Client: A loop arginine on this target, a TNT domain-containing protein from Burkholderiales, sits among acidic side chains of my starting antibody Fv.
The target: MAHCRNDPYAEERKAAEAAGWKKPDGSVWWPPNRGFQGDPVATELQPGQQLDRYGSERGTFMATAGTPYTDRALAPGTDKIALLNNYEVAKAITVKAGPAIPWFGEQGLGTQFETEKSVGELVATGCLLRK
The starting design: VH: EVKLEESGGGLVQPGGSMKLSCAASGFTIRLKSMDWVRQSPEKGLEWVAEISYDGKIRAIHYAESVKGRFTVSRDDSKSSVYLQMNSLRAEDTGIYYCSGDDFKYWGQGTLVTVSA VL: QVVLTQSPGIMSASPGEKVTITCSASSSLTNMYWFQQKPGTSPKLWIYSTSNLASGVPARFRGSGSGTSYSLTISRMEAEDAATYYCQQDLIYPLTFGGGTKLEIK
How should I read the mutants?

Consultant: That is target Arg58, salt-bridged to heavy-chain Asp35, Glu50 and Asp102, numbering each chain sequentially rather than by an antibody scheme. Every structure and outcome here is computed, with no assay behind it. Each mutant is built on and compared with the incumbent, the best design so far.

Client: What does heavy-chain D54Y do?

Consultant: Asp54, in CDR-H2, forms a salt bridge with target Arg53, rests against Gly59 and Phe61, and hydrogen-bonds to Thr60 and the nearby backbone. Predicted affinity is far lower with tyrosine. No reliable pose emerges, but a bulky, neutral ring probably cannot replace a small carboxylate here.

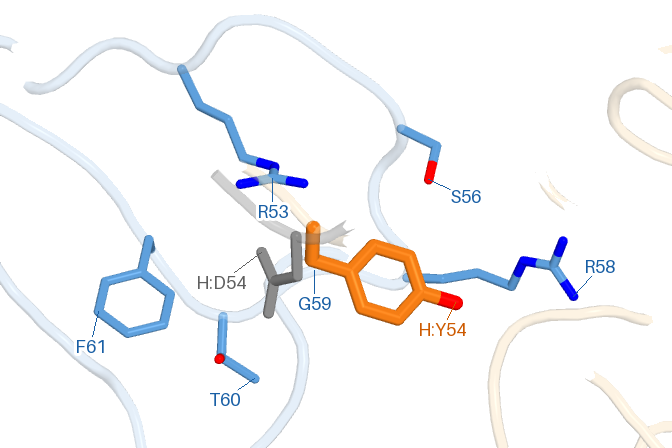
Heavy-chain D54Y, with the old side chain gray, the new one orange, and target residues including Arg53, Thr60 and Phe61 blue. Here and below, any dashes link polar atoms that lie close in one sampled model; the description keeps to bonds found in a majority of the models.

Client: And heavy-chain I57S?

Consultant: Ile57, in the same loop, lies against target Arg34 and Phe61. The substitution is expected to hurt. Serine hydrogen-bonds to Arg34 but gives up the packing, and heavy-chain Asp54 loses its salt bridge, suggesting that isoleucine also steadies its neighbours.

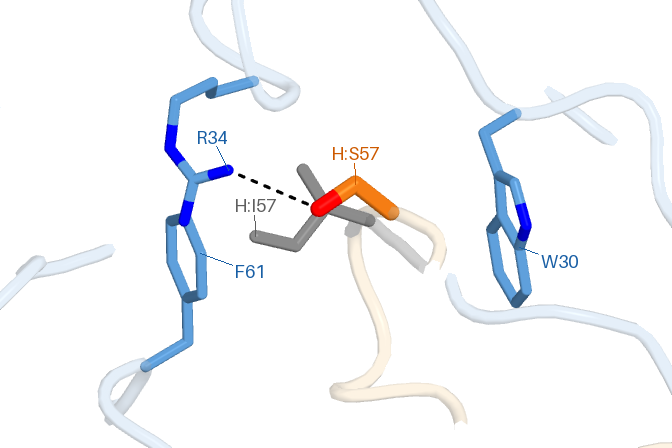
Heavy-chain I57S beside target Arg34 and Phe61.

Client: What about light-chain I92V?

Consultant: Ile92, in CDR-L3, touches target Glu121. The mutant ranks about level, so the starting design stays. Valine keeps that contact, so the extra methyl group seems dispensable.

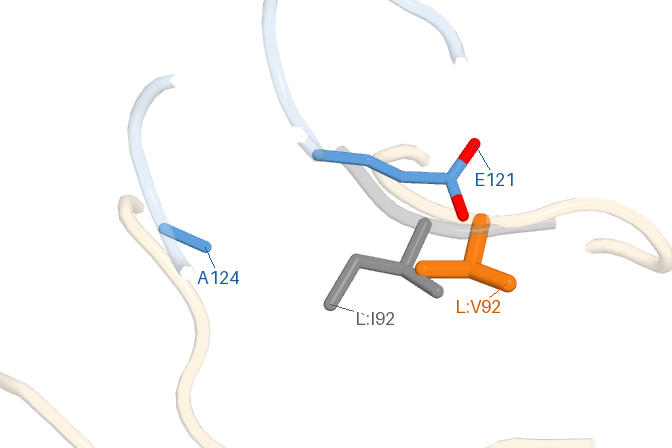
Light-chain I92V near target Glu121 and Ala124.

Client: How does heavy-chain L31V/I57V fare?

Consultant: Leu31, in CDR-H1, nestles among target Trp30, Ala75 and Ile81, while heavy-chain Ile57 meets target Arg34 and Phe61. This pair ranks far lower. Val31 reaches only Ile81, Val57 only Arg34, and nearby hydrogen bonds disappear. Both side chains may be too short, though their effects cannot be separated.

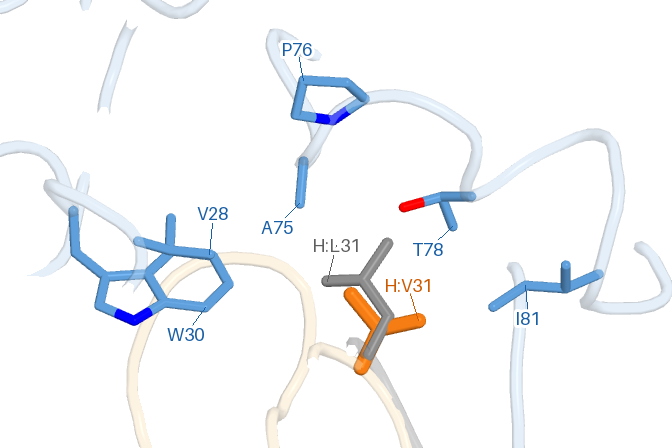
Heavy-chain L31V with target Trp30, Ala75 and Ile81.

Client: And heavy-chain L31F/D102E?

Consultant: Leu31 fills that hydrophobic patch, and Asp102, in CDR-H3, pairs with target Arg58. Predicted affinity is lower. Phe31 picks up target Val28 and Pro76 but leaves Ile81. Glu102 only grazes target Arg58, which also loses its bonds to heavy-chain Ser33 and Asp35. Either substitution could be disturbing the fit.

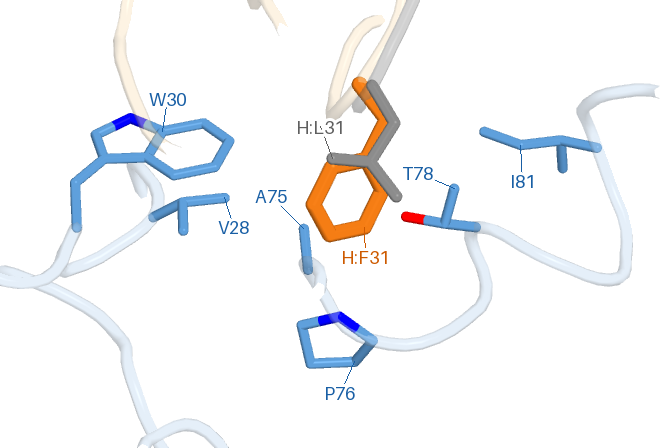
Heavy-chain L31F among target Val28, Trp30, Pro76 and Ile81.

Client: What happens with light-chain T30S/D90N?

Consultant: Thr30, in CDR-L1, contacts target Val123, Ala124 and Arg130, hydrogen-bonding to the last; Asp90, in CDR-L3, just brushes target Arg58. The pair is expected to help and becomes the incumbent. Ser30 adds a hydrogen bond from its backbone to Arg130, while Asn90 stays peripheral. That bond may contribute, but neither substitution is isolated.

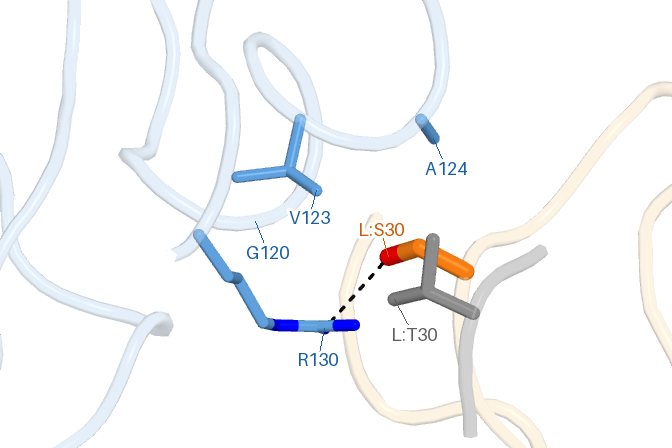
Light-chain T30S beside target Val123, Ala124 and Arg130.

Client: How about heavy-chain R58L with light-chain L29G/N90R?

Consultant: All make glancing contacts: heavy-chain Arg58 with target Ser27 and Trp30, light-chain Leu29 with target Ala124, and light-chain Asn90 with target Arg58. The mutant ranks lower. The replacements remain marginal, but heavy-chain Leu31 leaves target Trp30, and light-chain Ser30 loses target Val123 and its backbone bond to Arg130. The cost may therefore be indirect.

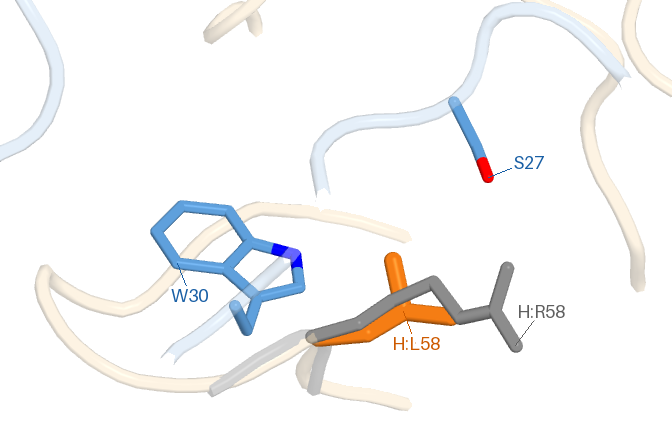
Heavy-chain R58L near target Ser27 and Trp30.

Client: And heavy-chain R30K/I57V with light-chain N90T?

Consultant: Heavy-chain Arg30 hydrogen-bonds to the backbone of target Pro76, Ile57 covers target Arg34 and Phe61, and light-chain Asn90 skims target Arg58. Together the substitutions are expected to hurt. Lys30 loses the hydrogen bond, Val57 again misses Phe61, and Thr90 stays peripheral. Either loss could explain it.

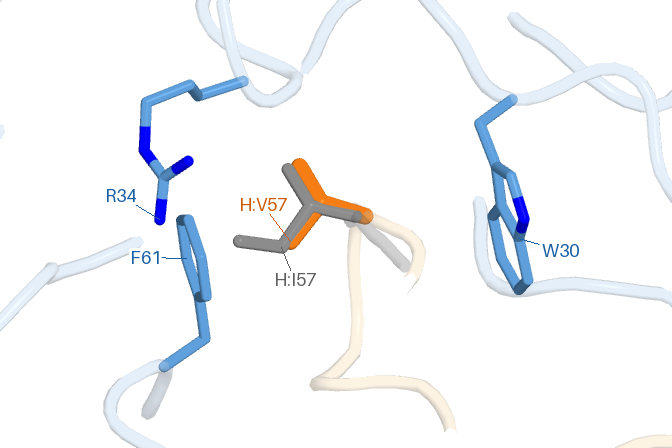
Heavy-chain I57V with target Arg34 and Phe61.

Client: What does heavy-chain D54R give?

Consultant: Asp54 still pairs with target Arg53 and hydrogen-bonds to Thr60. Arginine ranks far lower, with no dependable pose. It would plausibly repel Arg53 and, like tyrosine, crowd a site suited to a small acid.

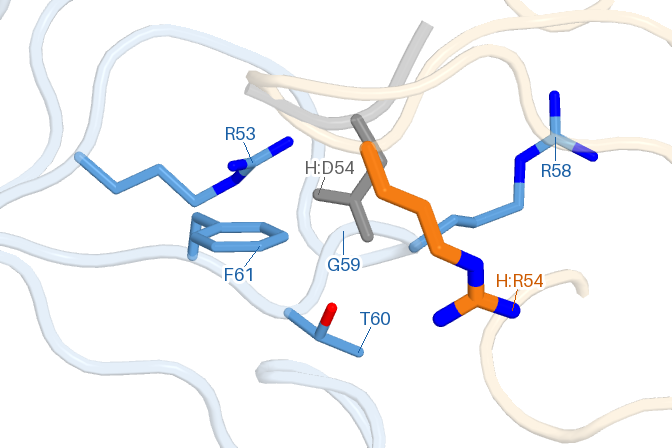
Heavy-chain D54R beside target Arg53, Thr60 and Phe61.

Client: And light-chain I92R?

Consultant: Ile92 leans on target Glu121. With arginine, predicted affinity is lower. It gains a salt bridge to Glu121, while heavy-chain Glu50 loses packing against target Arg58. The contacts do not clearly explain the result; perhaps the new charge pair fails to repay the cost of shedding water.

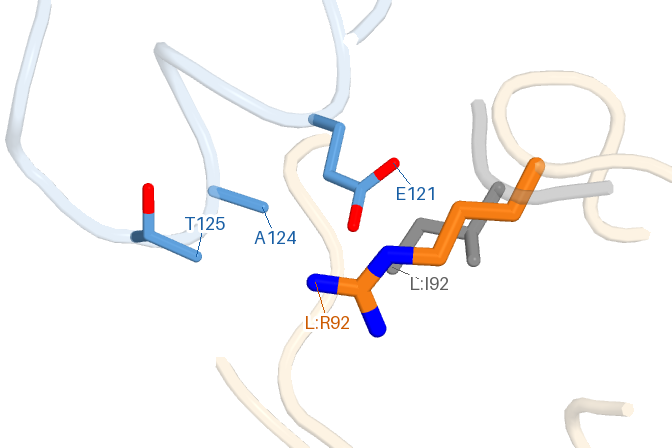
Light-chain I92R near target Glu121, Ala124 and Thr125.

Client: What about light-chain S30T/N90F?

Consultant: Ser30 touches target Val123 and Ala124 and bonds to Arg130; light-chain Asn90 hardly reaches target Arg58. The ranking is essentially unchanged, and the incumbent stays. Thr30 drops the backbone bond, while Phe90 settles against target Arg58. These changes may offset each other, or both may matter little.

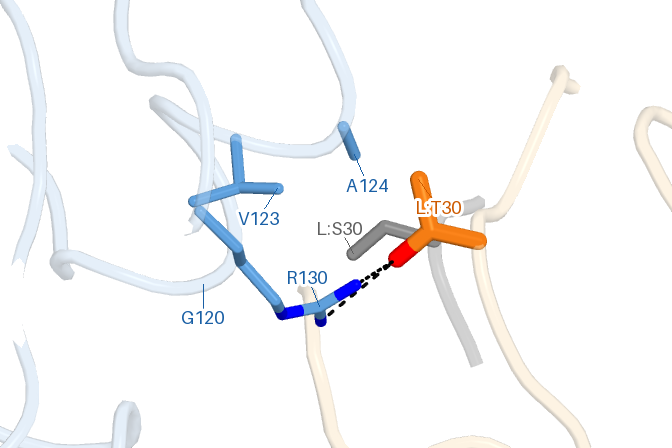
Light-chain S30T with target Val123, Ala124 and Arg130.

Client: And heavy-chain D102E alone?

Consultant: Asp102 salt-bridges target Arg58. Predicted affinity is about the same, so the substitution is not adopted here. Glu102 keeps the bridge and adds a hydrogen bond to target Ser56. Either acid seems to serve, which points to phenylalanine, or the combination, as the trouble in L31F/D102E.

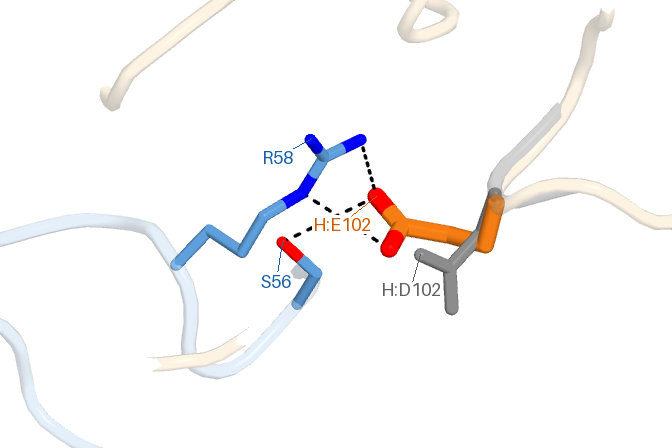
Heavy-chain D102E beside target Ser56 and Arg58.

Client: How does heavy-chain K56P fare?

Consultant: Lys56, in CDR-H2, contacts target Gly35, Phe61, Leu74 and Gln112, and hydrogen-bonds to the backbone of Arg72 and Ala73. Proline ranks higher and is carried forward. It retains Gly35 and Phe61 but none of those hydrogen bonds, while heavy-chain Arg58 gains packing on target Trp30. Contacts alone hardly explain this; proline may hold the loop in a favorable shape.

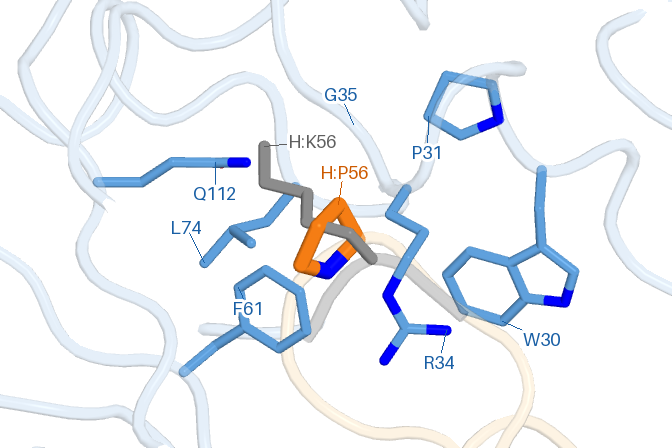
Heavy-chain K56P among target Gly35, Phe61, Leu74 and Gln112.

Client: And heavy-chain Y53S/D102E with light-chain L29V?

Consultant: Heavy-chain Tyr53 lies on target Trp30, heavy-chain Asp102 pairs with target Arg58, and light-chain Leu29 grazes target Ala124. Predicted affinity is higher, making this the incumbent. Ser53 still meets Trp30, Glu102 keeps the bridge and bonds to target Ser56, and Val29 stays marginal. Target Arg58 gains light-chain Leu91 but loses light-chain Leu95 and heavy-chain Ser33. Since D102E alone was neutral earlier, the benefit probably involves the other substitutions.

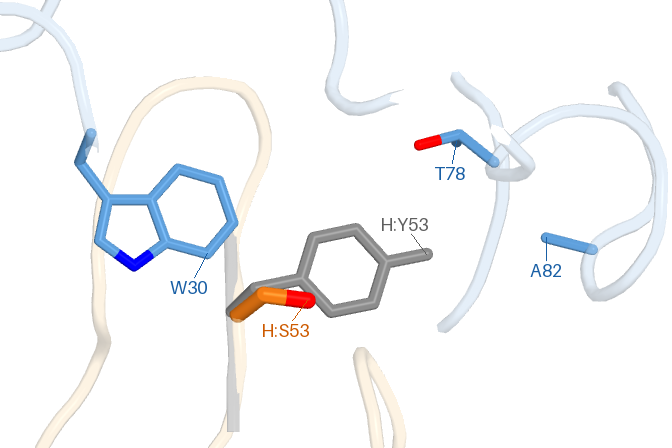
Heavy-chain Y53S near target Trp30 and Thr78.

Client: What about heavy-chain R58P/E102D with light-chain S30T?

Consultant: Heavy-chain Arg58 rests on target Trp30, and Glu102 bonds to target Ser56 and Arg58. Light-chain Ser30 now bonds to the backbone of target Gly120 as well as to Arg130. This mutant ranks lower. Pro58 keeps Trp30, but Asp102 loses Ser56, and Thr30 loses the bonds involving backbone. Heavy-chain Pro56 also leaves target Arg34 and Gly35. Several small losses may add up.

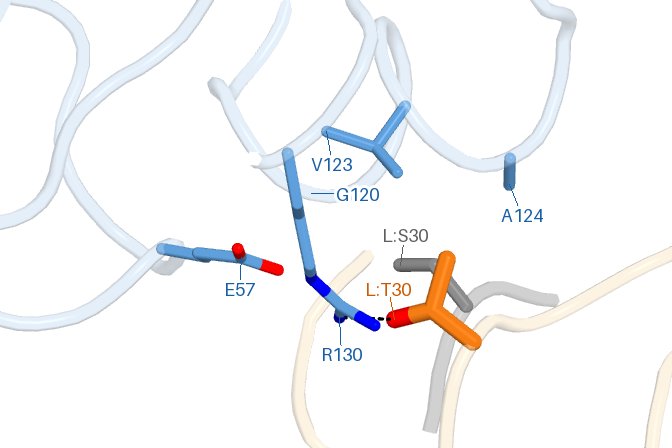
Light-chain S30T beside target Gly120, Val123 and Arg130.

Client: And heavy-chain L31S with light-chain S30L?

Consultant: Leu31 occupies the patch of target Trp30, Ala75 and Ile81, while light-chain Ser30 bonds to target Gly120 and Arg130. The pair is expected to hurt badly. Heavy-chain Ser31 scarcely reaches the patch, light-chain Leu30 packs without hydrogen bonds, and heavy-chain Asp35 loses its bridge to target Arg58, although that arginine gains light-chain contacts. Each site probably receives unsuitable chemistry, in unknown shares.

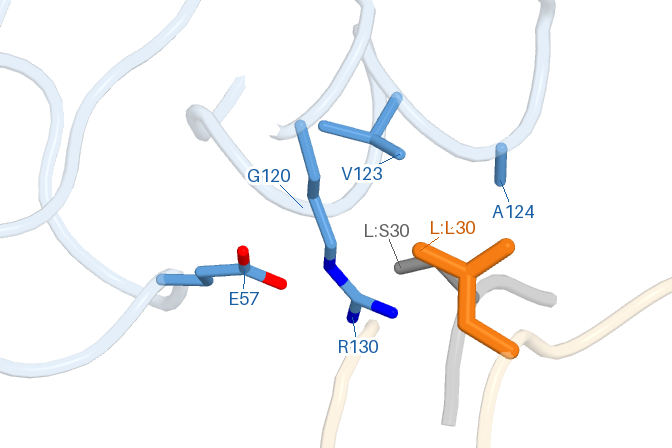
Light-chain S30L with target Gly120, Val123, Ala124 and Arg130.

Client: Which design comes out best overall?

Consultant: The one carrying heavy-chain Y53S/K56P/D102E and light-chain L29V/T30S/D90N, whose predicted affinity is far higher than the starting design's.
Its sequence: VH: EVKLEESGGGLVQPGGSMKLSCAASGFTIRLKSMDWVRQSPEKGLEWVAEISSDGPIRAIHYAESVKGRFTVSRDDSKSSVYLQMNSLRAEDTGIYYCSGDEFKYWGQGTLVTVSA VL: QVVLTQSPGIMSASPGEKVTITCSASSSVSNMYWFQQKPGTSPKLWIYSTSNLASGVPARFRGSGSGTSYSLTISRMEAEDAATYYCQQNLIYPLTFGGGTKLEIK

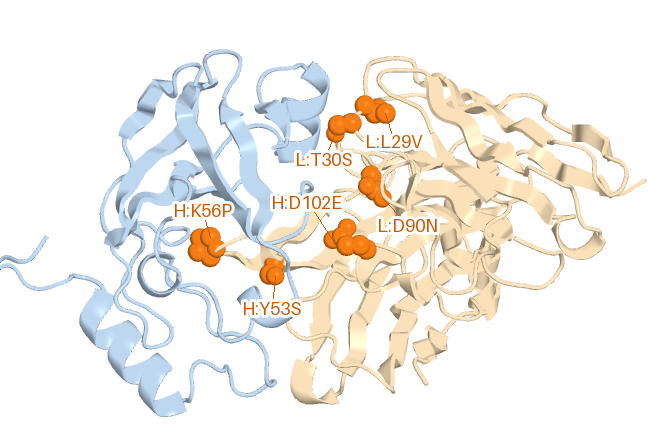
The final complex, with the target pale blue, the binder pale orange, and side chains that differ from the start as orange spheres.

Client: So what does this target want from a binder?

Consultant: The predictions favor acids facing target Arg53 and Arg58: aspartate at heavy-chain 54 for the former, and heavy-chain Asp35, Glu50 and either acid at 102 for the latter. They favor leucine at heavy-chain 31 against target Trp30, Ala75 and Ile81, and isoleucine at heavy-chain 57 against target Arg34 and Phe61. Proline is preferred to lysine at heavy-chain 56. A small hydroxyl side chain suits light-chain 30 beside target Arg130, and serine is accommodated at heavy-chain 53, though the evidence for these and for Leu31 comes from combined substitutions.

They disfavor bulky replacements for heavy-chain Asp54, mutants that shorten heavy-chain Leu31 or Ile57 or put phenylalanine at 31, and arginine at light-chain 92, where an added salt bridge still comes with lower predicted affinity.